The target is a putative Se/S carrier protein-like domain-containing protein from Bacillota.

Target sequence (residues written without a prefix): MTTCAVFRSRSQALSFASRLSASGVRVSVVPAPKEAGIGCGLCVKFSSRDYSKARTILSMYGYDSFRGFFG

Starting antibody Fv (heavy chain H: and light chain L:, each numbered sequentially): VH: EVQLQQSGAELVRPGALVKLSCKASGFTSTHQVTHWVKQRPEQGLELIGWIFTYFDVIIYDPKFQDKASITADTSSNTAYLQLSSLTSEDTAVYYCARDENFTKLYWGQGTTLTVSS VL: DIKMTQSPSSMSASLGESVTITCKASRDINNELSWYQQKPWKSPKTLIYYASNLDDGVPSRFSGSGSGQDYSLTISSLESDDTATYYCLQDFTDYDTFGSGTKLELK

Predicted structure:
């Protein structure tokens, strides 16, 4: 199972992906899925088992372009 | 100290394929986005696309989706732009530009491509 | 996709004057806008990043301002070396968009 964290900002998506990867999570970055309804943006994909790590990083830093988890 | 060295000028025939290179040195982070930018004679700057090799992410401007292929070799710290099915519309200067930690861009010197029959 | 509207397309000004170049984004770009100077036959040179941060070695007579959708580059006390074309760039979303450029000539 994979989860997709969606961002409108490129720099925020790549920064979040880098921080999540540094915590030991395997990540990939793809264009945001159409189901997210944002038109353009990036999705940071990771295993759903690492959801708590992802939420911790989101709470520690200002990600005002974050639009939600999908998948 | 930070440098982007681009490959030399190219003169090619229509229908050909060309691969341009951009070698980076002096960057201290592994988190860089490398951009390829086109500028036709006396025209403005247009993004072709960008690559972030840390996650193997490549994004193209839609108008270049079927024209350009961006790759990178992390061992040599070199990014590449391949252009296919060349026409006179591809005659331009091509720049690489690279950030460090998602901040400001550093620019290469540009590579002139001339497509001539 | 974010459209950048840069104005004016060209301008003339005298030494010592101040000029302002504007870029309007079609959506809020959260200050992820930069300004570049390009002289003939040269690569672009970074002036301003993140809307208002002056790059190293750029004279303080260059300044950037704005937020949301509306951004400006101001050049005060113009010098002959400022003859160039100026571009804005947004890199907020998945792919970058340049303004169309402003050609500045000194009288």
């Amino acid at each position: 199972m994979t989860t997709c964290a969606v961002f409108r900002s490129r720099s925020q998506a790549l920064s979040f992906a880098s921080r999540l990867s540094a915590s030991g999570v395997r990540v990939s970055v793809v264009p945001a899925p159409k189901e997210a309804g944002i038109g353009c943006g990036l999705c940071v994909k990771f295993s759903s088992r690492d959801y708590s790590k992802a939420r911790t990083i989101l709470s520690m830093y200002g990600y005002d372009s974050f639009r939600g988890f999908f998948g | 100290e930070v440098q982007l060295q681009q490959s030399g000028a190219e003169l090619v025939r229509p229908g050909a394929l060309v691969k341009l290179s951009c070698k980076a040195s002096g960057f201290t982070s592994t988190h860089q986005v490398t951009h390829w930018v086109k500028q036709r004679p006396e025209q403005g700057l247009e993004l072709i696309g960008w690559i972030f090799t840390y996650f193997d992410v490549i994004i193209y401007d839609p108008k270049f989706q079927d024209k350009a292929s961006i790759t990178a070799d992390t061992s040599s710290n070199t990014a590449y732009l391949q252009l296919s099915s060349l026409t006179s519309e591809d005659t331009a200067v091509y720049y690489c530009a690279r950030d460090e930690n998602f901040t400001k861009l550093y620019w290469g010197q540009g590579t002139t491509l001339t497509v001539s029959s | 996709d974010i459209k950048m509207t840069q104005s004016p397309s060209s301008m003339s000004a005298s030494l010592g004057e101040s000029v302002t170049i504007t870029c309007k984004a079609s959506r809020d770009i959260n200050n992820e806008l930069s300004w570049y100077q390009q002289k003939p036959w040269k690569s672009p040179k970074t002036l301003i990043y993140y809307a208002s941060n002056l790059d190293d070695g750029v004279p303080s007579r260059f300044s950037g301002s704005g937020s949301g959708q509306d951004y400006s580059l101001t050049i005060s006390s113009l010098e002959s070396d400022d003859t160039a074309t100026y571009y804005c760039l947004q890199d907020f979303t998945d792919y970058d968009t340049f303004g169309s450029g402003t050609k500045l000539e000194l009288k």

Nothing was tested at the bench, so every structure and change in binding described here is a model's prediction.

The first variant changed D to E at position L:91 and D to W at position L:94, both in CDR-L3. Computed binding stayed level with the starting design, which remained the reference. The longer acid kept the salt bridge to R10. Where L:D94 had touched C40, the tryptophan also covered P31 and L42 and made a backbone hydrogen bond to R10. However, H:W50 lost L42, so some of the new packing may only have replaced old packing.

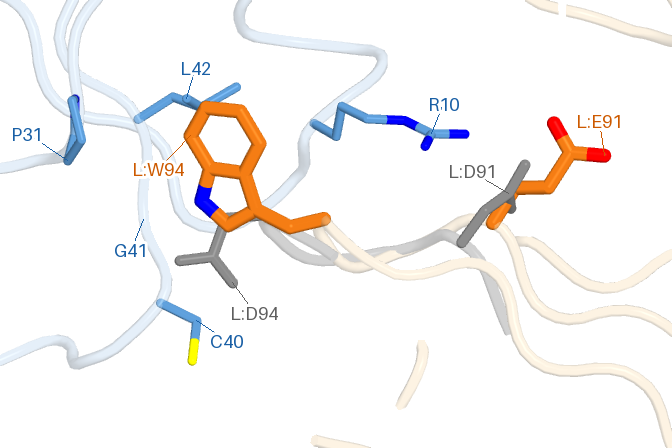
L:D91E and L:D94W near R10, P31, C40 and L42, with old side chains in gray, new ones in orange and target residues in blue. In every panel, a dashed line is a polar contact in that particular model; the text goes by what most predictions agree on, which may be fewer bonds.

Mutating F to V at position H:102 and N to G at position L:30 was predicted to destabilize the complex. H:F102, in CDR-H3, had lain against S11, L14 and S15 on the target's helix, whereas L:N30 only grazed Q12 and D64. The variant could not be placed reliably on the target, so its contacts are unknown, though a short valine might fail to reach the helix.

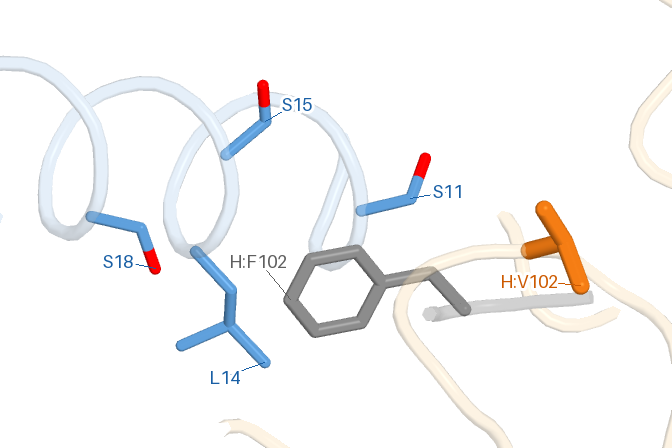
H:F102V beside S11, L14, S15 and S18.

With H to Y at position H:35 and F to Q at position L:92, computed binding went down. H:H35 had hydrogen-bonded to R10, while L:F92 had rested on R8 and S9 and bonded to R10 backbone to backbone. No trustworthy pose emerged. Crowding by the tyrosine and loss of the phenyl ring are both possible causes.

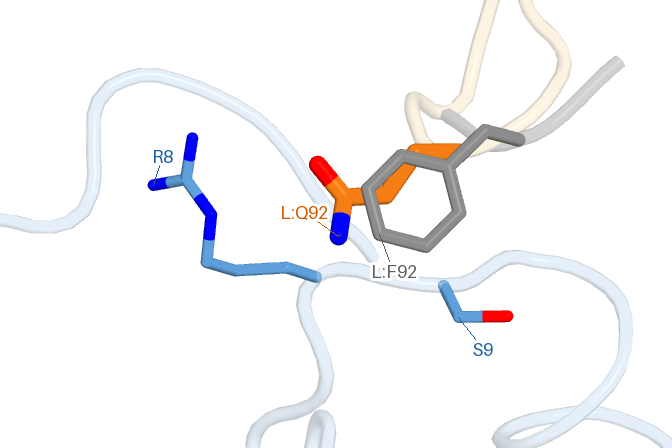
L:F92Q beside R8 and S9.

A single mutation, T to S at position L:93, left predicted stability about the same and was not kept. The threonine had packed against C40, and the serine only brushed R8, R10 and C40. The missing methyl group apparently contributed little here.

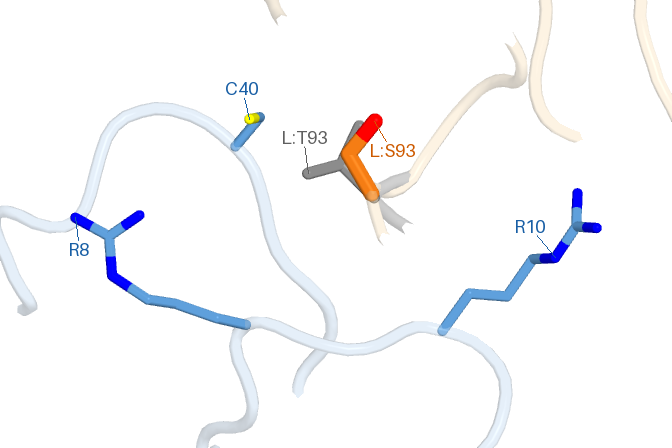
L:T93S near R8, R10 and C40.

Changing V to I at position H:33 and Y to K at position H:54 sent computed binding sharply up, and this variant became the reference. In CDR-H1, the valine had hardly reached R10 and L14, but the isoleucine packed against both. In CDR-H2, the tyrosine had skimmed S18 and S21, and the lysine skimmed only S18. Better filling of the space by L14 is a plausible explanation, although neither mutation was tried alone.

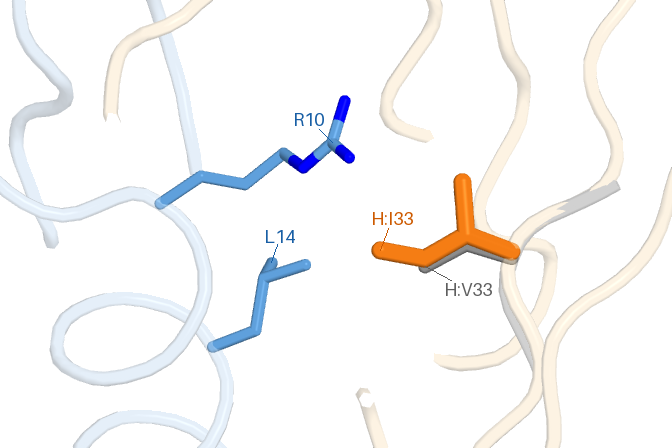
H:V33I beside R10 and L14.

The variant with I to S at position H:33 and D to N at position L:91 was expected to be a weaker binder than the new reference. The small, polar serine gave up the packing on R10 and L14, and the neutral asparagine reduced a salt bridge with R10 to a glancing contact. H:F102 also lost S15. The two mutations' shares of the decline could not be separated.

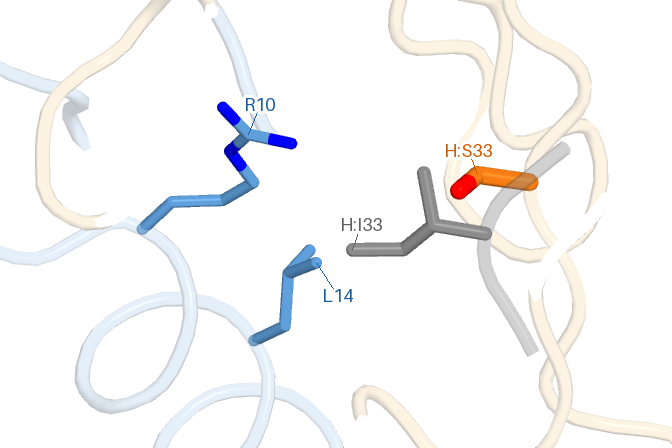
H:I33S beside R10 and L14.

R to K at position L:27, together with D to E at position L:96, was predicted to destabilize the complex greatly. The lysine still held a positive charge near R8, and the glutamate still formed a salt bridge with R10. Elsewhere, H:W50 lost L14 and H:F102 lost S11. The longer acid may have shifted the fit, but the contacts do not readily explain so large a drop.

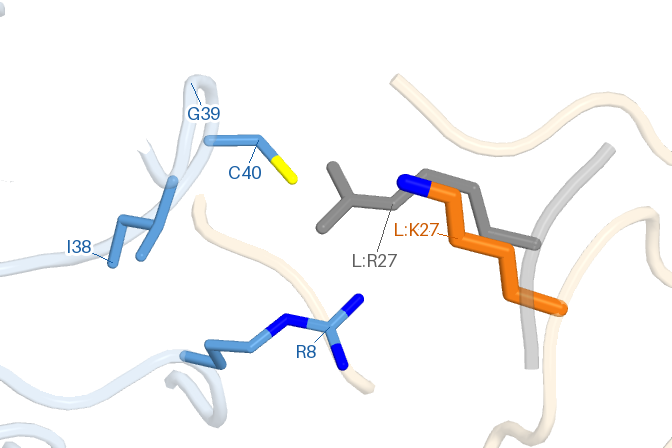
L:R27K near R8, I38, G39 and C40.

Computed binding fell with F to Y at position H:55 and R to F at position L:27. H:F55 had covered A17, S18, S21, V27 and V29. The tyrosine kept these except S21 and hydrogen-bonded to the S18 backbone, while L:F27 replaced a like-charge pairing with packing on R8. Both changes looked favorable locally, but H:I33 lost R10 and H:F102 lost S11 and S15, which may have outweighed them.

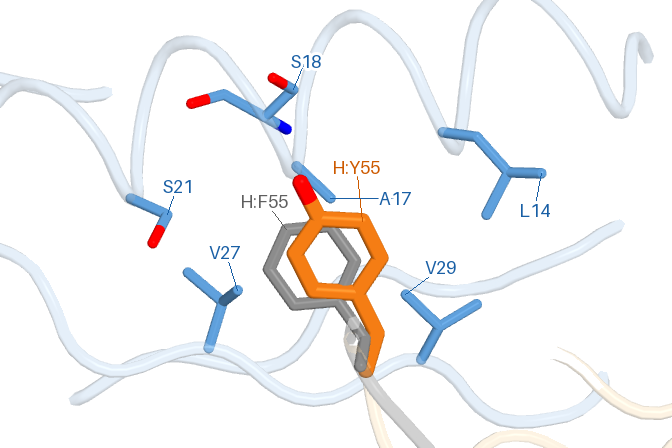
H:F55Y among L14, A17, S18, S21, V27 and V29.

Replacing W with Y at position H:50 and D with L at position L:94 gave what was expected to be a much weaker binder. The tryptophan had spanned R10, L14 and L42, and the aspartate had touched C40 and L42. The modelled pose was too uncertain to read. Because L:94 had earlier accepted a bulky residue, suspicion falls more on the smaller ring at H:50.

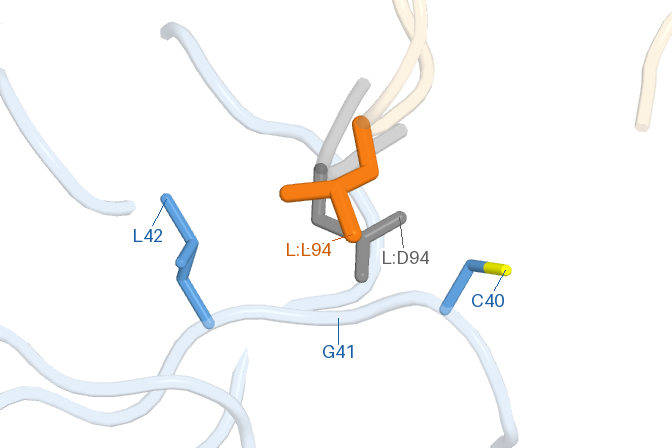
L:D94L beside C40, G41 and L42.

When F to Y at position H:55 was paired with E to Y at position L:32, computed binding dropped steeply. L:E32, in CDR-L1, had hydrogen-bonded to S9 and S11, and a bulky phenol might not fit where that carboxylate sat. With no dependable pose, neither this nor the effect of the added hydroxyl at H:55 could be checked.

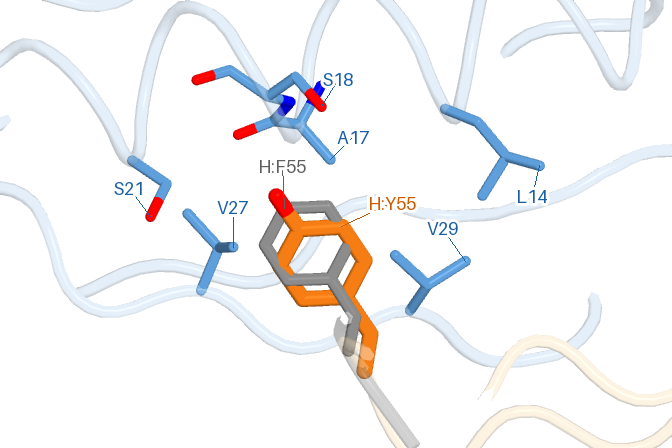
H:F55Y with L14, A17, S18, S21, V27 and V29.

Mutations of I to W at position H:59 and F to D at position L:92 were predicted to destabilize the complex severely. The isoleucine had packed on P31, but the larger tryptophan found no lasting contact. L:D92 formed a salt bridge with R8, yet lost the packing on R8 and S9 and the backbone bond to R10. H:W50 also lost L14. The new charge pair apparently could not make up for these losses.

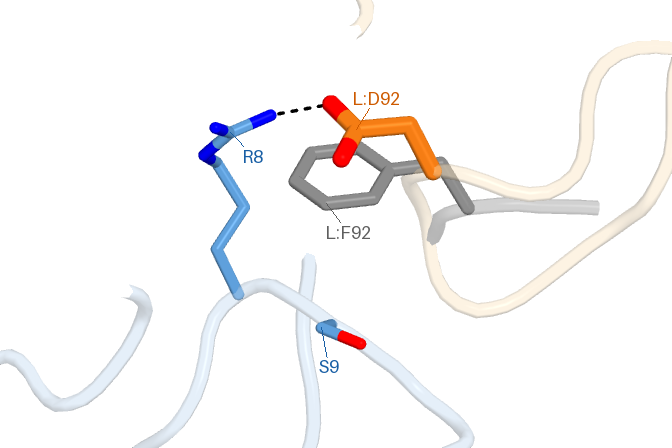
L:F92D beside R8 and S9.

On its own, F to L at position H:55 was predicted to stabilize the complex, and the variant became the reference. Of the broad patch under the phenylalanine, the leucine kept only A17. Around it, H:K54 now packed on S18, H:V57 reached L14 and L:T93 bonded to the R8 backbone, although H:F102 lost S15 and L:E32 lost its hydrogen bonds. The smaller side chain may have let its CDR-H2 neighbors settle closer to the helix.

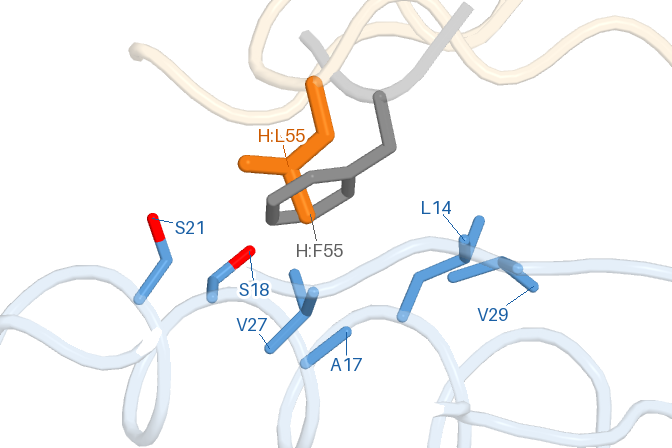
H:F55L among L14, A17, S18, S21, V27 and V29.

D to N at position L:94 made no real difference to computed binding, so the reference stood. The asparagine kept the aspartate's contact with L42, packed on G41 and hydrogen-bonded to its backbone, and L:Y95 reached C40. Meanwhile L:T93 lost its bonds to the backbones of R8, C40 and G41, suggesting an even trade.

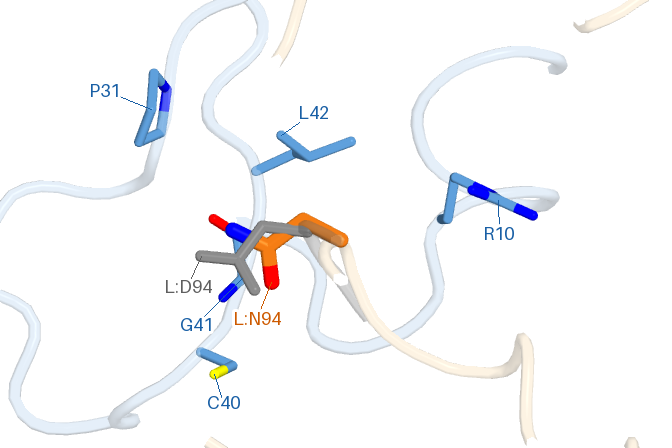
L:D94N near R10, P31, C40, G41 and L42.

A weaker binder was expected from F to D at position L:92 combined with D to F at position L:94. L:D92 again swapped packing for a salt bridge with R8, this time keeping the backbone bond to R10. L:F94 spread from L42 onto P31, C40 and G41, but H:W50 lost L42 and L:T93 lost its bonds to R8 and C40. As with tryptophan, a ring at L:94 seemed to compete with H:W50.

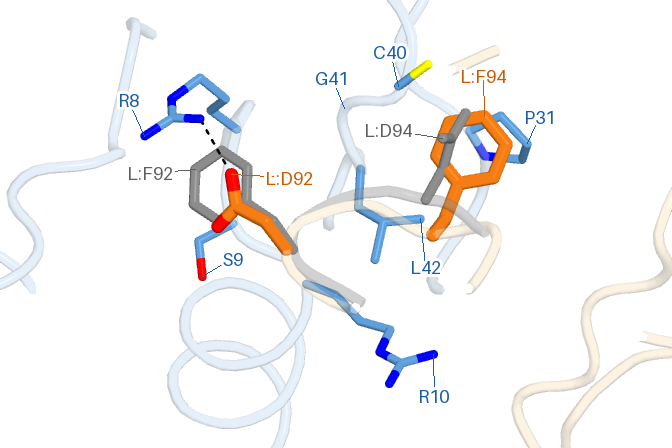
L:F92D and L:D94F near R8, S9, R10, P31, C40 and L42.

With F to S at position H:52 and D to I at position L:91, computed binding went far down. H:F52 had packed on L14, and the serine made no stable contact. H:L55 picked up L14, but H:V57 lost it and H:K54 lost S18. L:I91 kept the backbone hydrogen bond to R10 without the salt bridge. A gap beside L14 or a bulky nonpolar group beside the arginine could each have been costly.

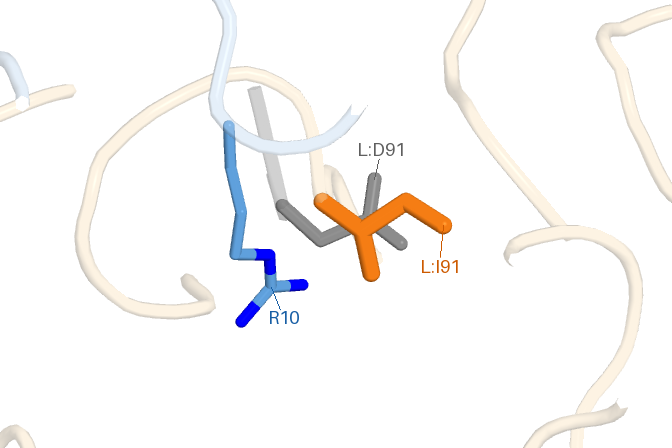
L:D91I beside R10.

Changing I to P at position H:59 and F to M at position H:102 was predicted to be strongly destabilizing. H:I59 had by now been packing on V30, P31 and L42, and H:F102 on S11 and L14. No convincing pose was found. Proline can distort a strand, and flexible methionine lacks a ring's flat face, so either could have contributed.

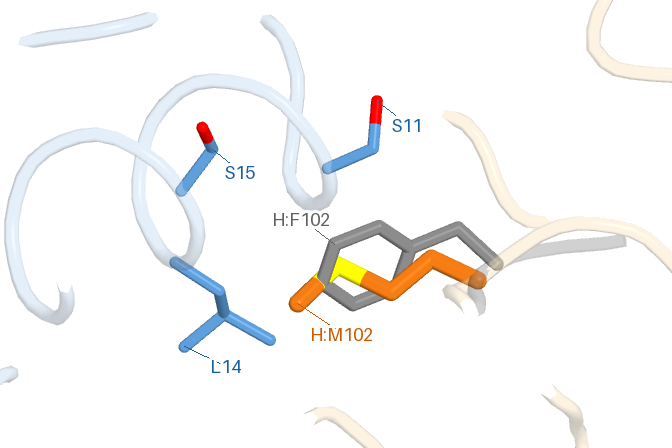
H:F102M beside S11, L14 and S15.

D to S at position L:91 with T to S at position L:93 raised computed binding, making this variant the reference. L:S91 lost the salt bridge but kept the backbone hydrogen bond to R10. L:S93 still packed on C40, without the threonine's bonds to the R8, C40 and G41 backbones. L:D94 gained packing and a backbone-to-backbone bond with C40. The smaller residues may have let CDR-L3 sit more snugly. Serine at L:93 had been neutral alone, but on a different reference, so the credit stays with the pair.

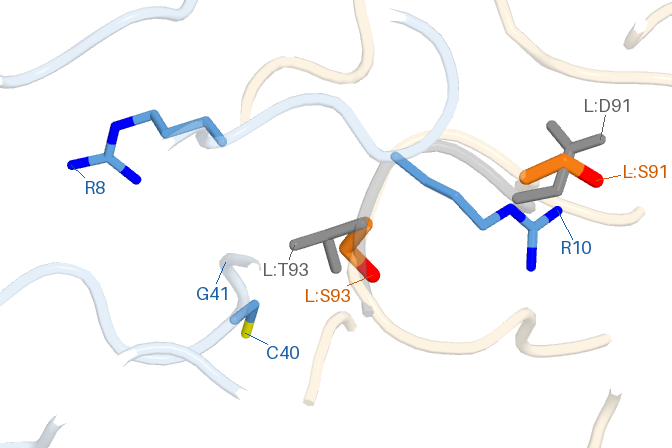
L:D91S and L:T93S near R8, R10, C40 and G41.

The variant with S to Q at position L:93 was expected to be a far weaker binder. Glutamine still packed on C40, but L:I2 lost C40, L:S91 lost its bond to R10 and H:I59 lost V30. New hydrogen bonds from H:H35 to R10 and from L:E32 to S9 did not compensate. The long side chain probably disturbed a spot with room only for a small one.

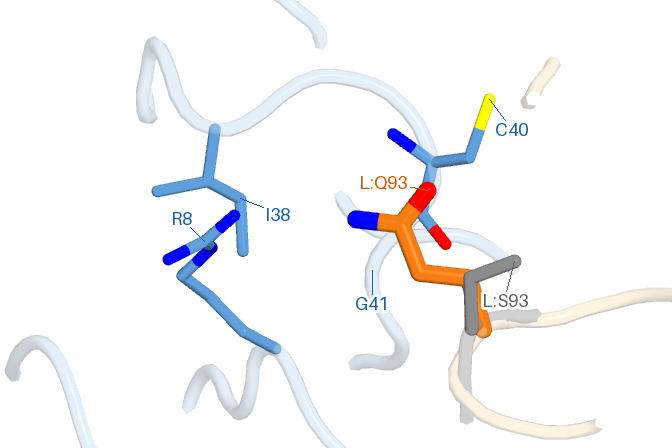
L:S93Q near R8, I38, C40 and G41.

The best design therefore carried H:V33I, H:Y54K, H:F55L, L:D91S and L:T93S. It had a confidently modelled interface and was expected to be a much stronger binder than the starting design.

Final sequence: VH: EVQLQQSGAELVRPGALVKLSCKASGFTSTHQITHWVKQRPEQGLELIGWIFTKLDVIIYDPKFQDKASITADTSSNTAYLQLSSLTSEDTAVYYCARDENFTKLYWGQGTTLTVSS VL: DIKMTQSPSSMSASLGESVTITCKASRDINNELSWYQQKPWKSPKTLIYYASNLDDGVPSRFSGSGSGQDYSLTISSLESDDTATYYCLQSFSDYDTFGSGTKLELK

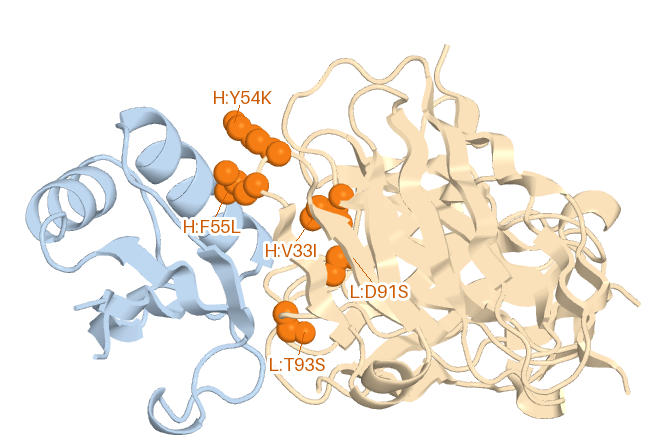
The final complex, with the target in pale blue, the binder in pale orange and the side chains that differ from the start as orange spheres.

For this target, the predictions favor close nonpolar packing around L14 and R10, supplied by isoleucine at H:33 and aromatic rings at H:50, H:52 and H:102. They favor leucine over phenylalanine at H:55 near A17 and V27, with H:K54 on S18 and H:I59 on V30, P31 and L42. R10 was also held by a salt bridge from L:D96 and backbone bonds from L:S91 and L:F92, whose ring covered R8 and S9. An acid at L:91 was dispensable when serine replaced it, and the C40 loop suited a small residue at L:93. Position L:94 tolerated other side chains without any predicted gain.

The predictions argue against glutamine at L:93 and, less certainly because the mutations came in pairs, against shrinking the side chains around L14, tyrosine at H:55, aspartate at L:92 and a longer acid at L:96. Throughout, a new hydrogen bond or salt bridge was a poor guide to computed binding when neighboring residues lost their fit.